# A minibinder on the ribonuclease P protein, one side chain at a time

We start with an 81-residue minibinder, four helices and a short strand, seated against the protein component of bacterial ribonuclease P.

Starting binder: QERIDRRQAEAFAMYLLLLPDEQAAAFAAADAGLSPAERLRRQFRRFLRAVRAGQFDIDEFEVEGLNRALAESVEEFFRSQ

Target: MKKQGFSQQERMLKRPDFLECFARGRKKNSANFIIFYQDRRIGHPRIGITVSKKVGNAVRRNRIKRLLREFFRLHKALFLPGVDYSVVVKKGCSLNSFSDVVRELAPLLLRMRKSGNFKKKVATC

In silico complex, binder last:
């Protein structure tokens, strides 16, 4: 398998504090999601998806993951280059359609783009 | 030193992400002056205590994409120590 984004993997491997800096960085909440995001300044946007098993059964969890993957692919323009996004689906999430996901996440991502000083790094990171 | 498997790495990553900001700040203050590697090891011990005390469910989360890559990075860190 050809290595994609050679510098992305090297940056992760060279920063033992990367996870902690990401966790303490910027985040936004919505009714059904918590989104952590961190500007790496280089590369394509990346998405991580986490679903608590308390969200529902396997069919529901897999549907939500699929909807989020489709949202990332189809609305990639909302995601900033060089930014990593970690999306956590809250327990009690009731969204089951693509339009519901778009209605909730698109405004949130747009606000992330318009936040002043979004490009500033968290200190010490 | 500490051994970690993929299941623990995924849960540990989620533990750090979901740690309330006030508690994260208290831990950062307690770990001031430690290297990043030492801070990560100490956080892992806190995570294990939380699991043992029933305060964090090691099996709760399913992760994919970037979040799996983060877990793999954690696993590699502990394996290389």
């Amino acid at each position: 398998m050809k290595k994609q984004g050679f510098s992305q993997q090297e940056r992760m491997l060279k920063r033992p504090d990367f996870l902690e800096c990401f966790a303490r960085g910027r985040k936004k909440n919505s009714a059904n999601f918590i989104i952590f995001y961190q500007d790496r300044r280089i590369g394509h946007p990346r998405i991580g998806i986490t679903v608590s098993k308390k969200v529902g059964n396997a069919v529901r969890r897999n549907r939500i993951k699929r909807l989020l993957r489709e949202f990332f692919r189809l609305h990639k323009a909302l995601f900033l280059p060089g930014v990593d996004y970690s999306v956590v689906v809250k327990k009690g999430c009731s969204l089951n359609s693509f339009s519901d996901v778009v209605r909730e996440l698109a405004p949130l991502l747009l606000r992330m783009r318009k936040s002043g000083n979004f490009k500033k790094k968290v200190a010490t990171c | 030193q500490e051994r970690i498997d993929r299941r623990q790495a995924e849960a540990f990553a989620m533990y750090l992400l979901l740690l309330p900001d006030e508690q994260a700040a208290a831990f950062a203050a307690a770990d001031a002056g430690l290297s990043p590697a030492e801070r990560l090891r100490r956080q892992f011990r806190r995570f294990l205590r939380a699991v043992r005390a029933g305060q964090f469910d090691i099996d709760e989360f399913e992760v994919e994409g970037l979040n799996r890559a983060l877990a793999e990075s954690v696993e590699e860190f502990f394996r290389s120590q």

The binder's strand runs alongside a target strand, with Glu60, Glu62 and Glu64 pairing backbone to backbone while their side chains reach target lysines and arginines. Nearby, the binder's first and fourth helices cover a hydrophobic surface that includes target Leu19, Phe22 and Phe36.

All structures here are computed, and every change in binding is a prediction rather than a measurement. Each candidate makes one replacement in the parent, the best binder so far, and is compared with it.

## 1. Glu64 to Pro

Changing Glu64 to Pro, in the binder's strand, is predicted to impair binding severely. Glutamate makes a backbone hydrogen bond with target Ile49, rests against Lys65 and forms a salt bridge with Arg69. Proline only grazes Ile49, the binder shifts, and its Glu62 unpairs from target Val51. With neither an amide hydrogen nor a charge, proline appears to remove both means of attachment.

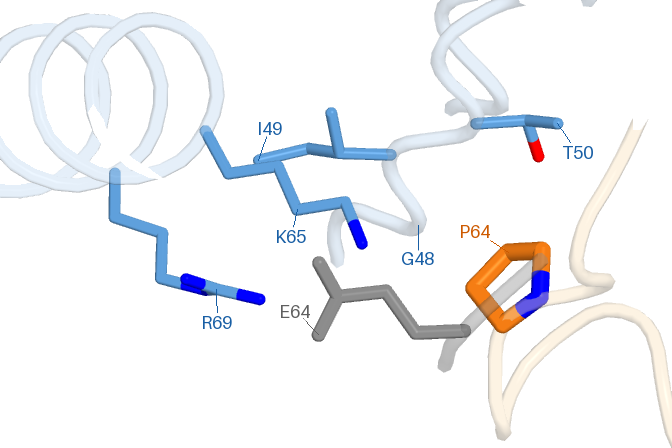
Binder Glu64 (gray) to Pro (orange), with target residues including Ile49, Lys65 and Arg69 in blue. Here and below, any dashes link polar atoms that lie close in one sampled model; the text counts only contacts that most of the models share.

## 2. Arg39 to Tyr

In the third helix, Arg39 to Tyr is predicted to impair binding. Arginine lies just within reach of target Asp17 and Glu20, whereas tyrosine leans on target Arg24. The binder's first helix also trades contacts, losing target Leu19 and Val88 while gaining Phe22 and Lys27. A positive charge near two acids may help even without close contact.

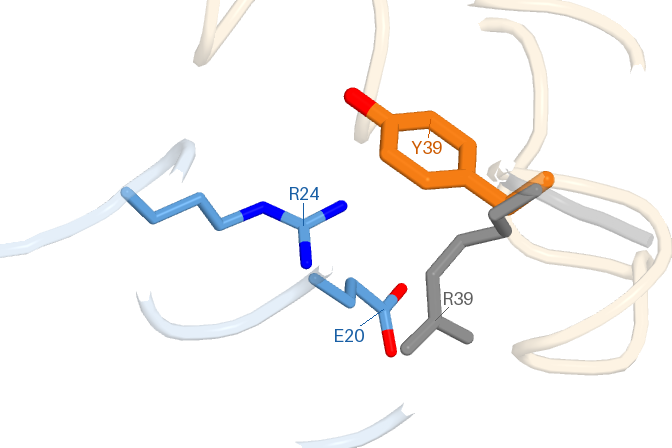
Arg39 to Tyr near target Glu20 and Arg24, with the old binder laid onto the new pose.

## 3. Asn67 to Glu

Replacing Asn67 with Glu, in the fourth helix, impairs predicted binding. Both side chains hydrogen-bond to target Thr50 and Ser86, but glutamate gives up the fit against Gly48, and binder Glu62 loses its backbone bond to target Val51. The longer, charged group probably sits less comfortably beside the paired strands.

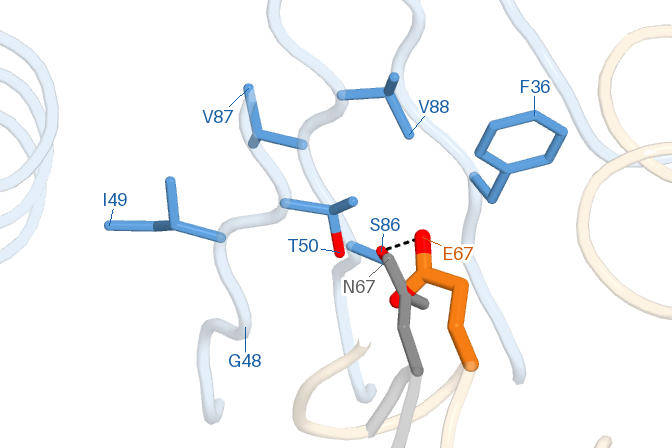
Asn67 to Glu, with target Gly48, Thr50 and Ser86.

## 4. Leu18 to Lys

Leu18 to Lys, in the first helix, leaves predicted binding about the same. Leucine only brushes target Ile34 and Val88, and lysine finds no lasting partner. This side chain seems to contribute little either way, and we keep the parent.

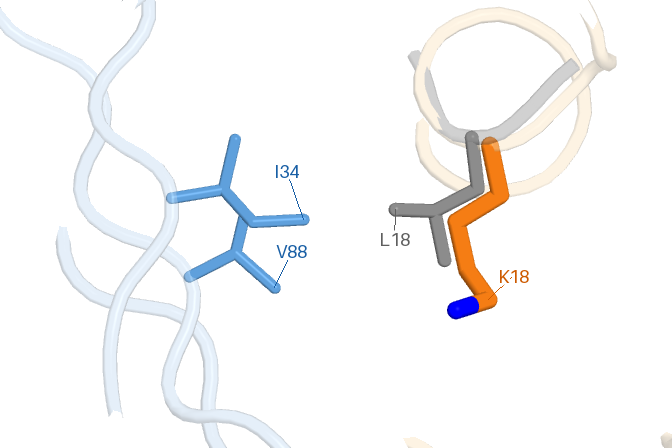
Leu18 to Lys beside target Ile34 and Val88.

## 5. Asn67 to Thr

Back in the fourth helix, Asn67 to Thr is predicted to impair binding. Asparagine's hydrogen bonds to target Thr50 and Ser86 dwindle to faint contacts, and the packing on Gly48 goes. As with glutamate, the strand loses its bond to target Val51. Together, these candidates suggest that the site needs asparagine's particular reach and shape as well as its polarity.

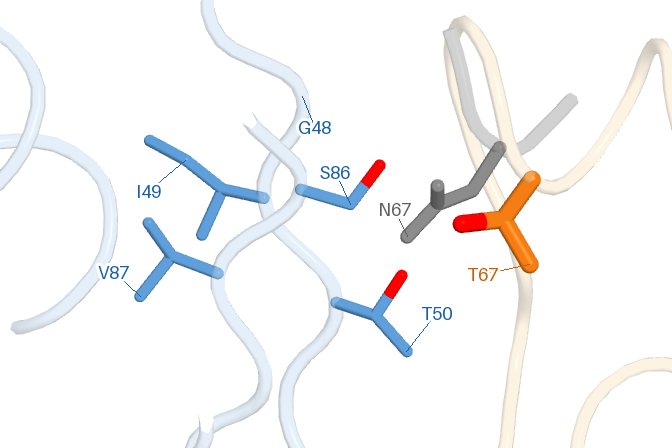
Asn67 to Thr among target Gly48, Thr50 and Ser86.

## 6. Glu64 to Asp

Shortening Glu64 to Asp impairs binding in the prediction. The backbone bond to target Ile49 and the salt bridge with Arg69 both survive, but the packing against Ile49 and Lys65 is lost. Since the charge is unchanged, glutamate's extra methylene apparently matters for the surface it lets the side chain cover.

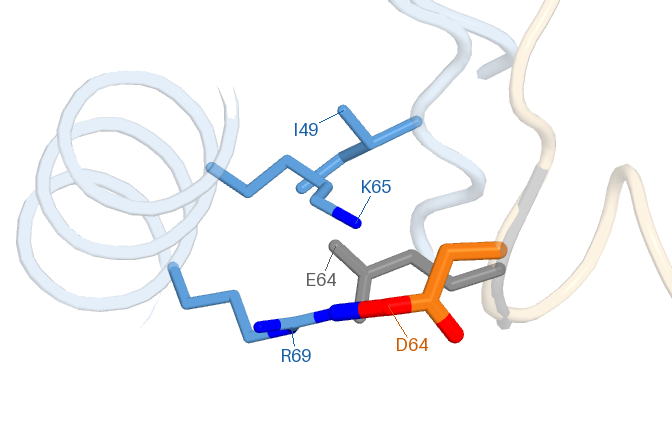
Glu64 to Asp, with target Ile49, Lys65 and Arg69.

## 7. Met14 to Tyr

Met14 to Tyr, in the first helix, is predicted to impair binding greatly. Tyrosine keeps methionine's packing on target Thr50 and Val88 and even adds a hydrogen bond to Thr50, though binder Glu64 stops packing on target Ile49. These contacts do not explain so large a loss. Perhaps a rigid ring fits poorly where a flexible chain could adapt.

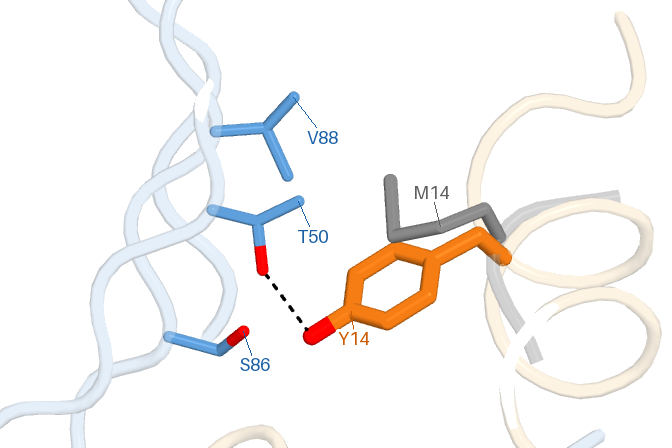
Met14 to Tyr next to target Thr50, Ser86 and Val88.

## 8. Gly65 to Val

With Gly65 to Val, in the link between strand and fourth helix, predicted binding is sharply impaired. Glycine skims target Ile47 and Gly48, while valine makes no stable contact. Just upstream, binder Val63 leaves target Thr50, and binder Glu64 loses its backbone pairing with target Ile49. Glycine may permit a turn that a branched residue cannot easily adopt.

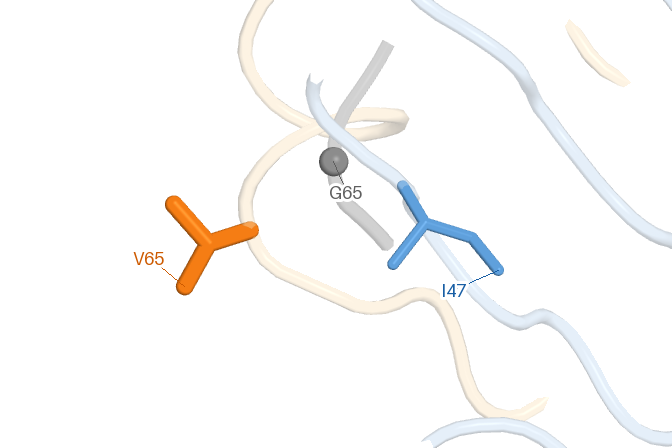
Gly65 to Val near target Ile47.

## 9. Glu60 to Tyr

Just before the strand, Glu60 to Tyr is predicted to impair binding. Tyrosine retains the backbone bond with target Lys53 and still lies against Lys54. It gives up the salt bridge to Lys54, along with the hydrogen bond and packing at target Ser52. A carboxylate seems the better match for this polar, positive patch.

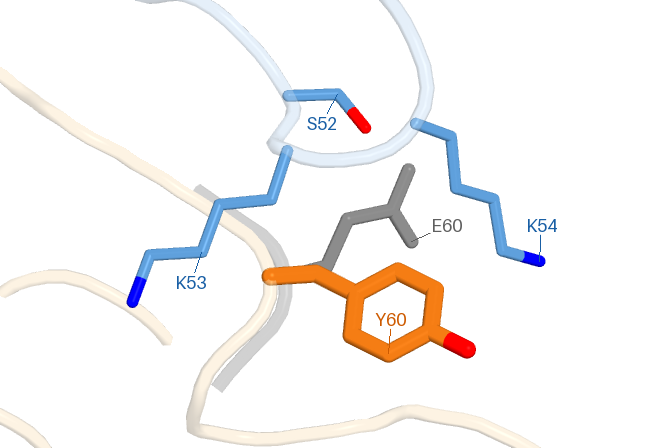
Glu60 to Tyr, with target Ser52, Lys53 and Lys54.

## 10. Leu66 to Ile

Leu66 to Ile, at the start of the fourth helix, makes essentially no difference to predicted binding. Isoleucine preserves the packing on target Phe22 and Asp84 and the backbone bond with Ile47. It also packs against target Arg46 and Ile47, with no evident benefit, so the parent keeps leucine.

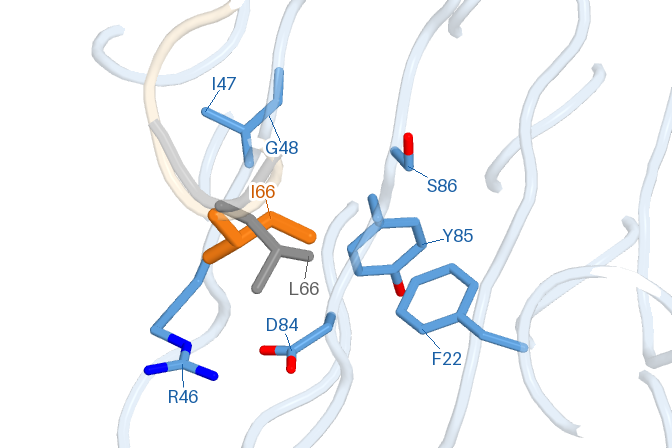
Leu66 to Ile among target Phe22, Arg46, Ile47 and Asp84.

## 11. Leu66 to Pro

At the same position, Leu66 to Pro is predicted to impair binding. Proline settles against target Ile47 and Gly48, abandoning Phe22, Asp84 and the backbone bond to Ile47. The binder moves, and its strand loses the bond to target Val51. Proline's missing amide hydrogen and shorter reach could both contribute.

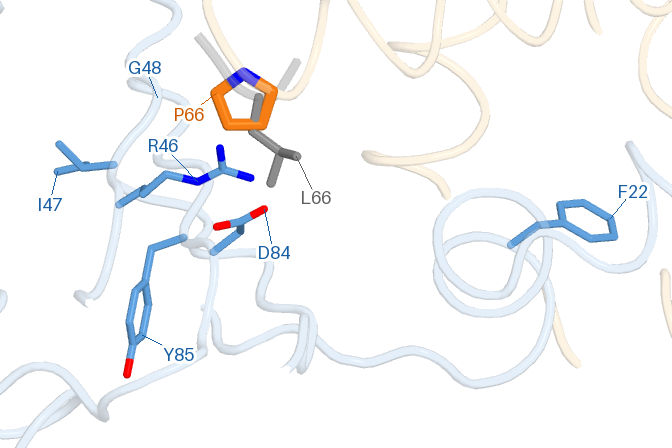
Leu66 to Pro, with target Phe22, Ile47, Gly48 and Asp84.

## 12. Leu66 to Ser

Changing Leu66 to Ser impairs modelled binding. Serine hydrogen-bonds to the backbone of target Gly48, but leucine's contacts with Phe22, Asp84 and Ile47 disappear, and again the binder shifts. Serine does have an amide hydrogen, so what separates leucine and isoleucine from the other two is probably hydrophobic bulk that reaches target Phe22.

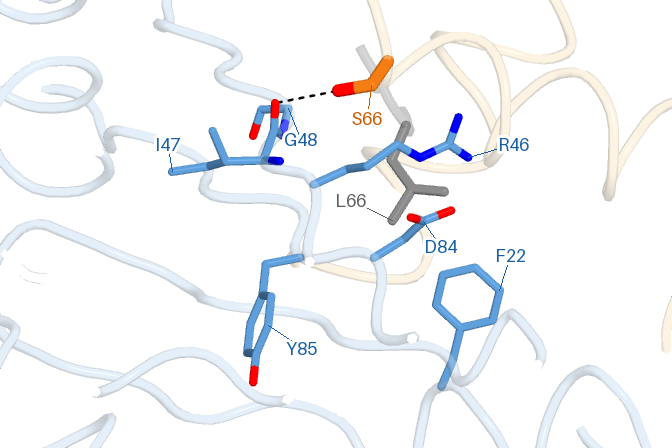
Leu66 to Ser beside target Phe22, Ile47, Gly48 and Asp84.

## 13. Val63 to Thr

In the strand, Val63 to Thr is predicted to improve binding. The two residues are similar in shape, with a hydroxyl standing in for a methyl, and both rest on target Thr50. The contacts offer no explanation for the gain. This candidate becomes the parent.

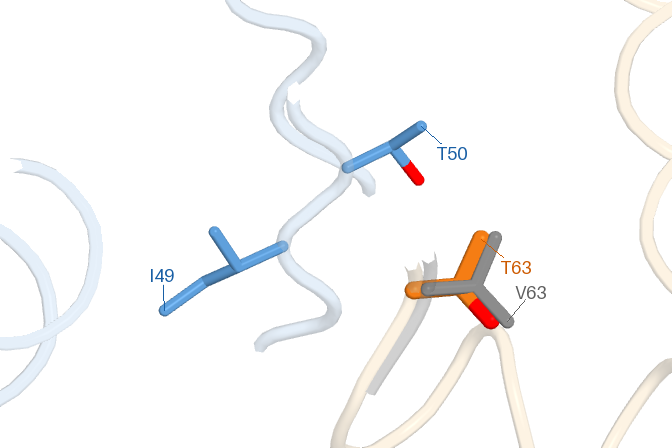
Val63 to Thr, with target Ile49 and Thr50.

## 14. Thr63 to Leu

Taking Thr63 to Leu improves predicted binding further, and we carry leucine forward. It still lies against target Thr50, so the differences appear elsewhere. Binder Asn67 gains packing on target Ile49 and Ser86, and binder Leu70 engages target Leu19 as binder Ala13 eases away from it.

Because a polar residue and a larger hydrophobic one both outperform valine, hydrophobicity alone cannot account for this position. Leucine may help the fourth helix settle.

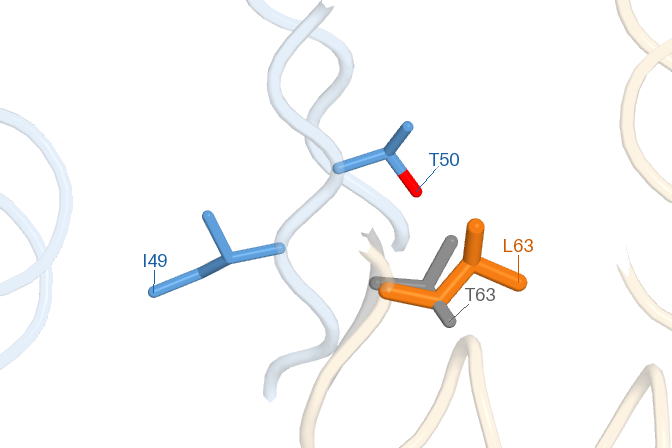
Thr63 to Leu next to target Ile49 and Thr50.

## 15. Ala13 to Tyr

Ala13 to Tyr, in the first helix, is predicted to impair binding heavily. Alanine has only a glancing contact with target Leu19, and tyrosine an equally faint one with Ser86. Yet the binder is displaced: its Leu16 loses target Leu19 and Arg24, and its Leu17 loses target Ala23, while new contacts form with target Phe22 and Lys27. There is probably too little room here for a ring.

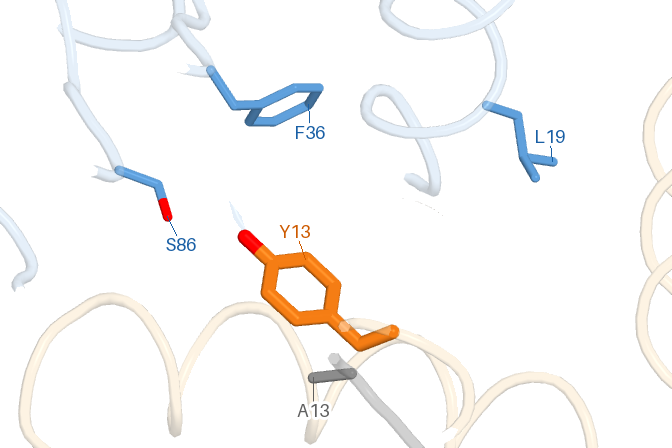
Ala13 to Tyr among target Leu19, Phe36 and Ser86.

## 16. Glu62 to Phe

When the strand's Glu62 changes to Phe, predicted binding is strongly impaired. Glutamate pairs with the backbone of target Val51 and forms salt bridges with Arg61 and Lys65. Phenylalanine keeps only the packing on target Lys53, and several binder contacts with target Arg24 vanish too. Losing the acid likely costs both charge complementarity and strand alignment.

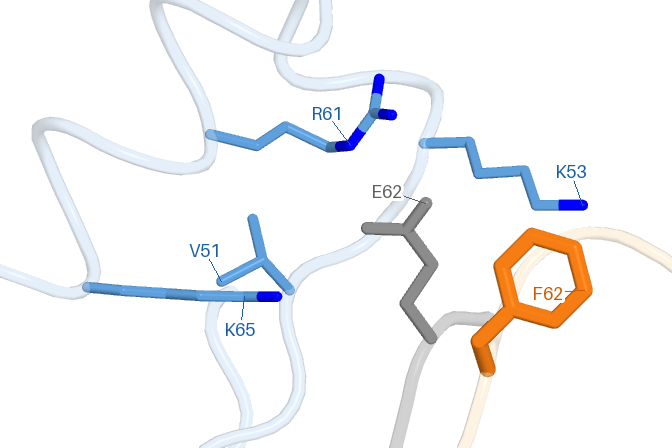
Glu62 to Phe, with target Val51, Lys53, Arg61 and Lys65.

## 17. Ser73 to His

Along the fourth helix, Ser73 to His is predicted to leave binding roughly unchanged. Serine simply touches target Leu13. Histidine packs on target Leu13, Lys14 and Phe18 and hydrogen-bonds to the backbone of Leu13 and Arg15. The cost of taking polar groups out of water may offset those additions. Serine stays.

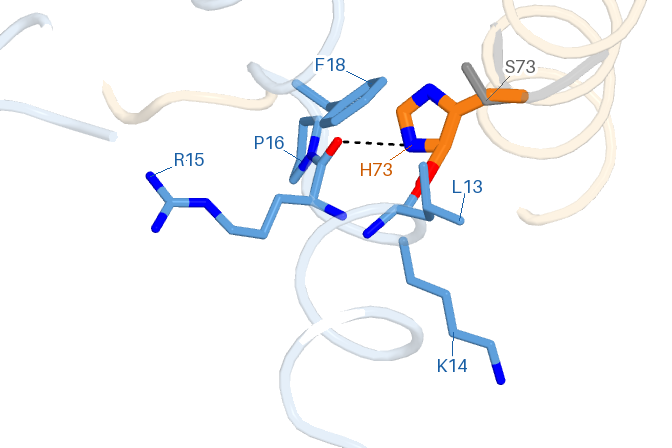
Ser73 to His near target Leu13, Lys14, Arg15 and Phe18.

## 18. Glu64 to Asn

Glu64 to Asn, in the strand, is predicted to impair binding by a wide margin. Asparagine hardly reaches target Ile49 and Lys65, and both the backbone bond to Ile49 and the salt bridge with Arg69 are gone. Aspartate, of similar size, keeps both in the earlier parent, which suggests that the charge helps hold the backbone in place.

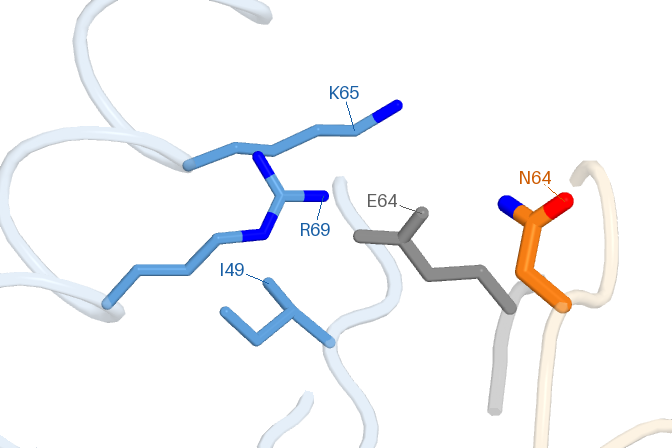
Glu64 to Asn, with target Ile49, Lys65 and Arg69.

## What this target wants

The best design is candidate 14, whose predicted binding is far better than the starting design's and whose interface is modelled with confidence. Its only net replacement is Val63 to Leu, reached through threonine.

Final binder: QERIDRRQAEAFAMYLLLLPDEQAAAFAAADAGLSPAERLRRQFRRFLRAVRAGQFDIDEFELEGLNRALAESVEEFFRSQ

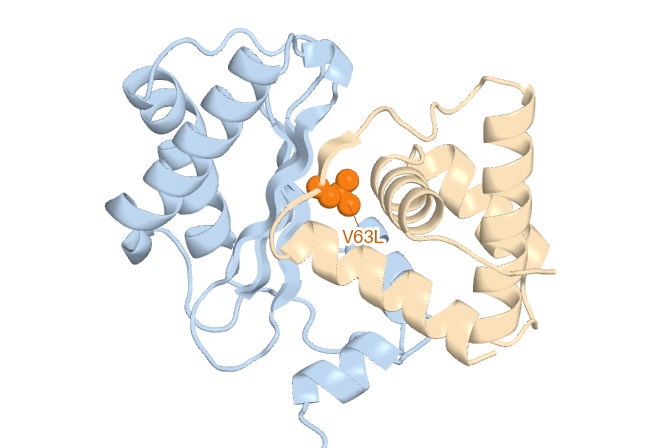
The final complex, with the target pale blue, the binder pale orange and the side chain from Val63 to Leu as orange spheres.

The predictions favor an acidic binder segment that pairs with the target's backbone from Ile49 to Lys53. Binder Glu60 meets target Lys54, Glu62 meets Arg61 and Lys65, and Glu64 meets Arg69, with length as well as charge counting at position 64. Between these acids, leucine is the best residue tried at 63.

Beyond the strand, they favor glycine at binder position 65, leucine or isoleucine at 66 against target Phe22, and asparagine at 67 for target Thr50 and Ser86. In the binder's first helix, they prefer a small Ala13 and a flexible Met14, while positions 18 and 73 elsewhere on the binder tolerate the replacements tried.

They argue against proline at 64 or 66, serine at 66, and aromatic rings in place of the binder's Ala13, Met14, Arg39, Glu60 or Glu62. Extra contacts alone do not ensure better predicted binding, and every candidate that loses a backbone pairing along the strand fares worse than its parent.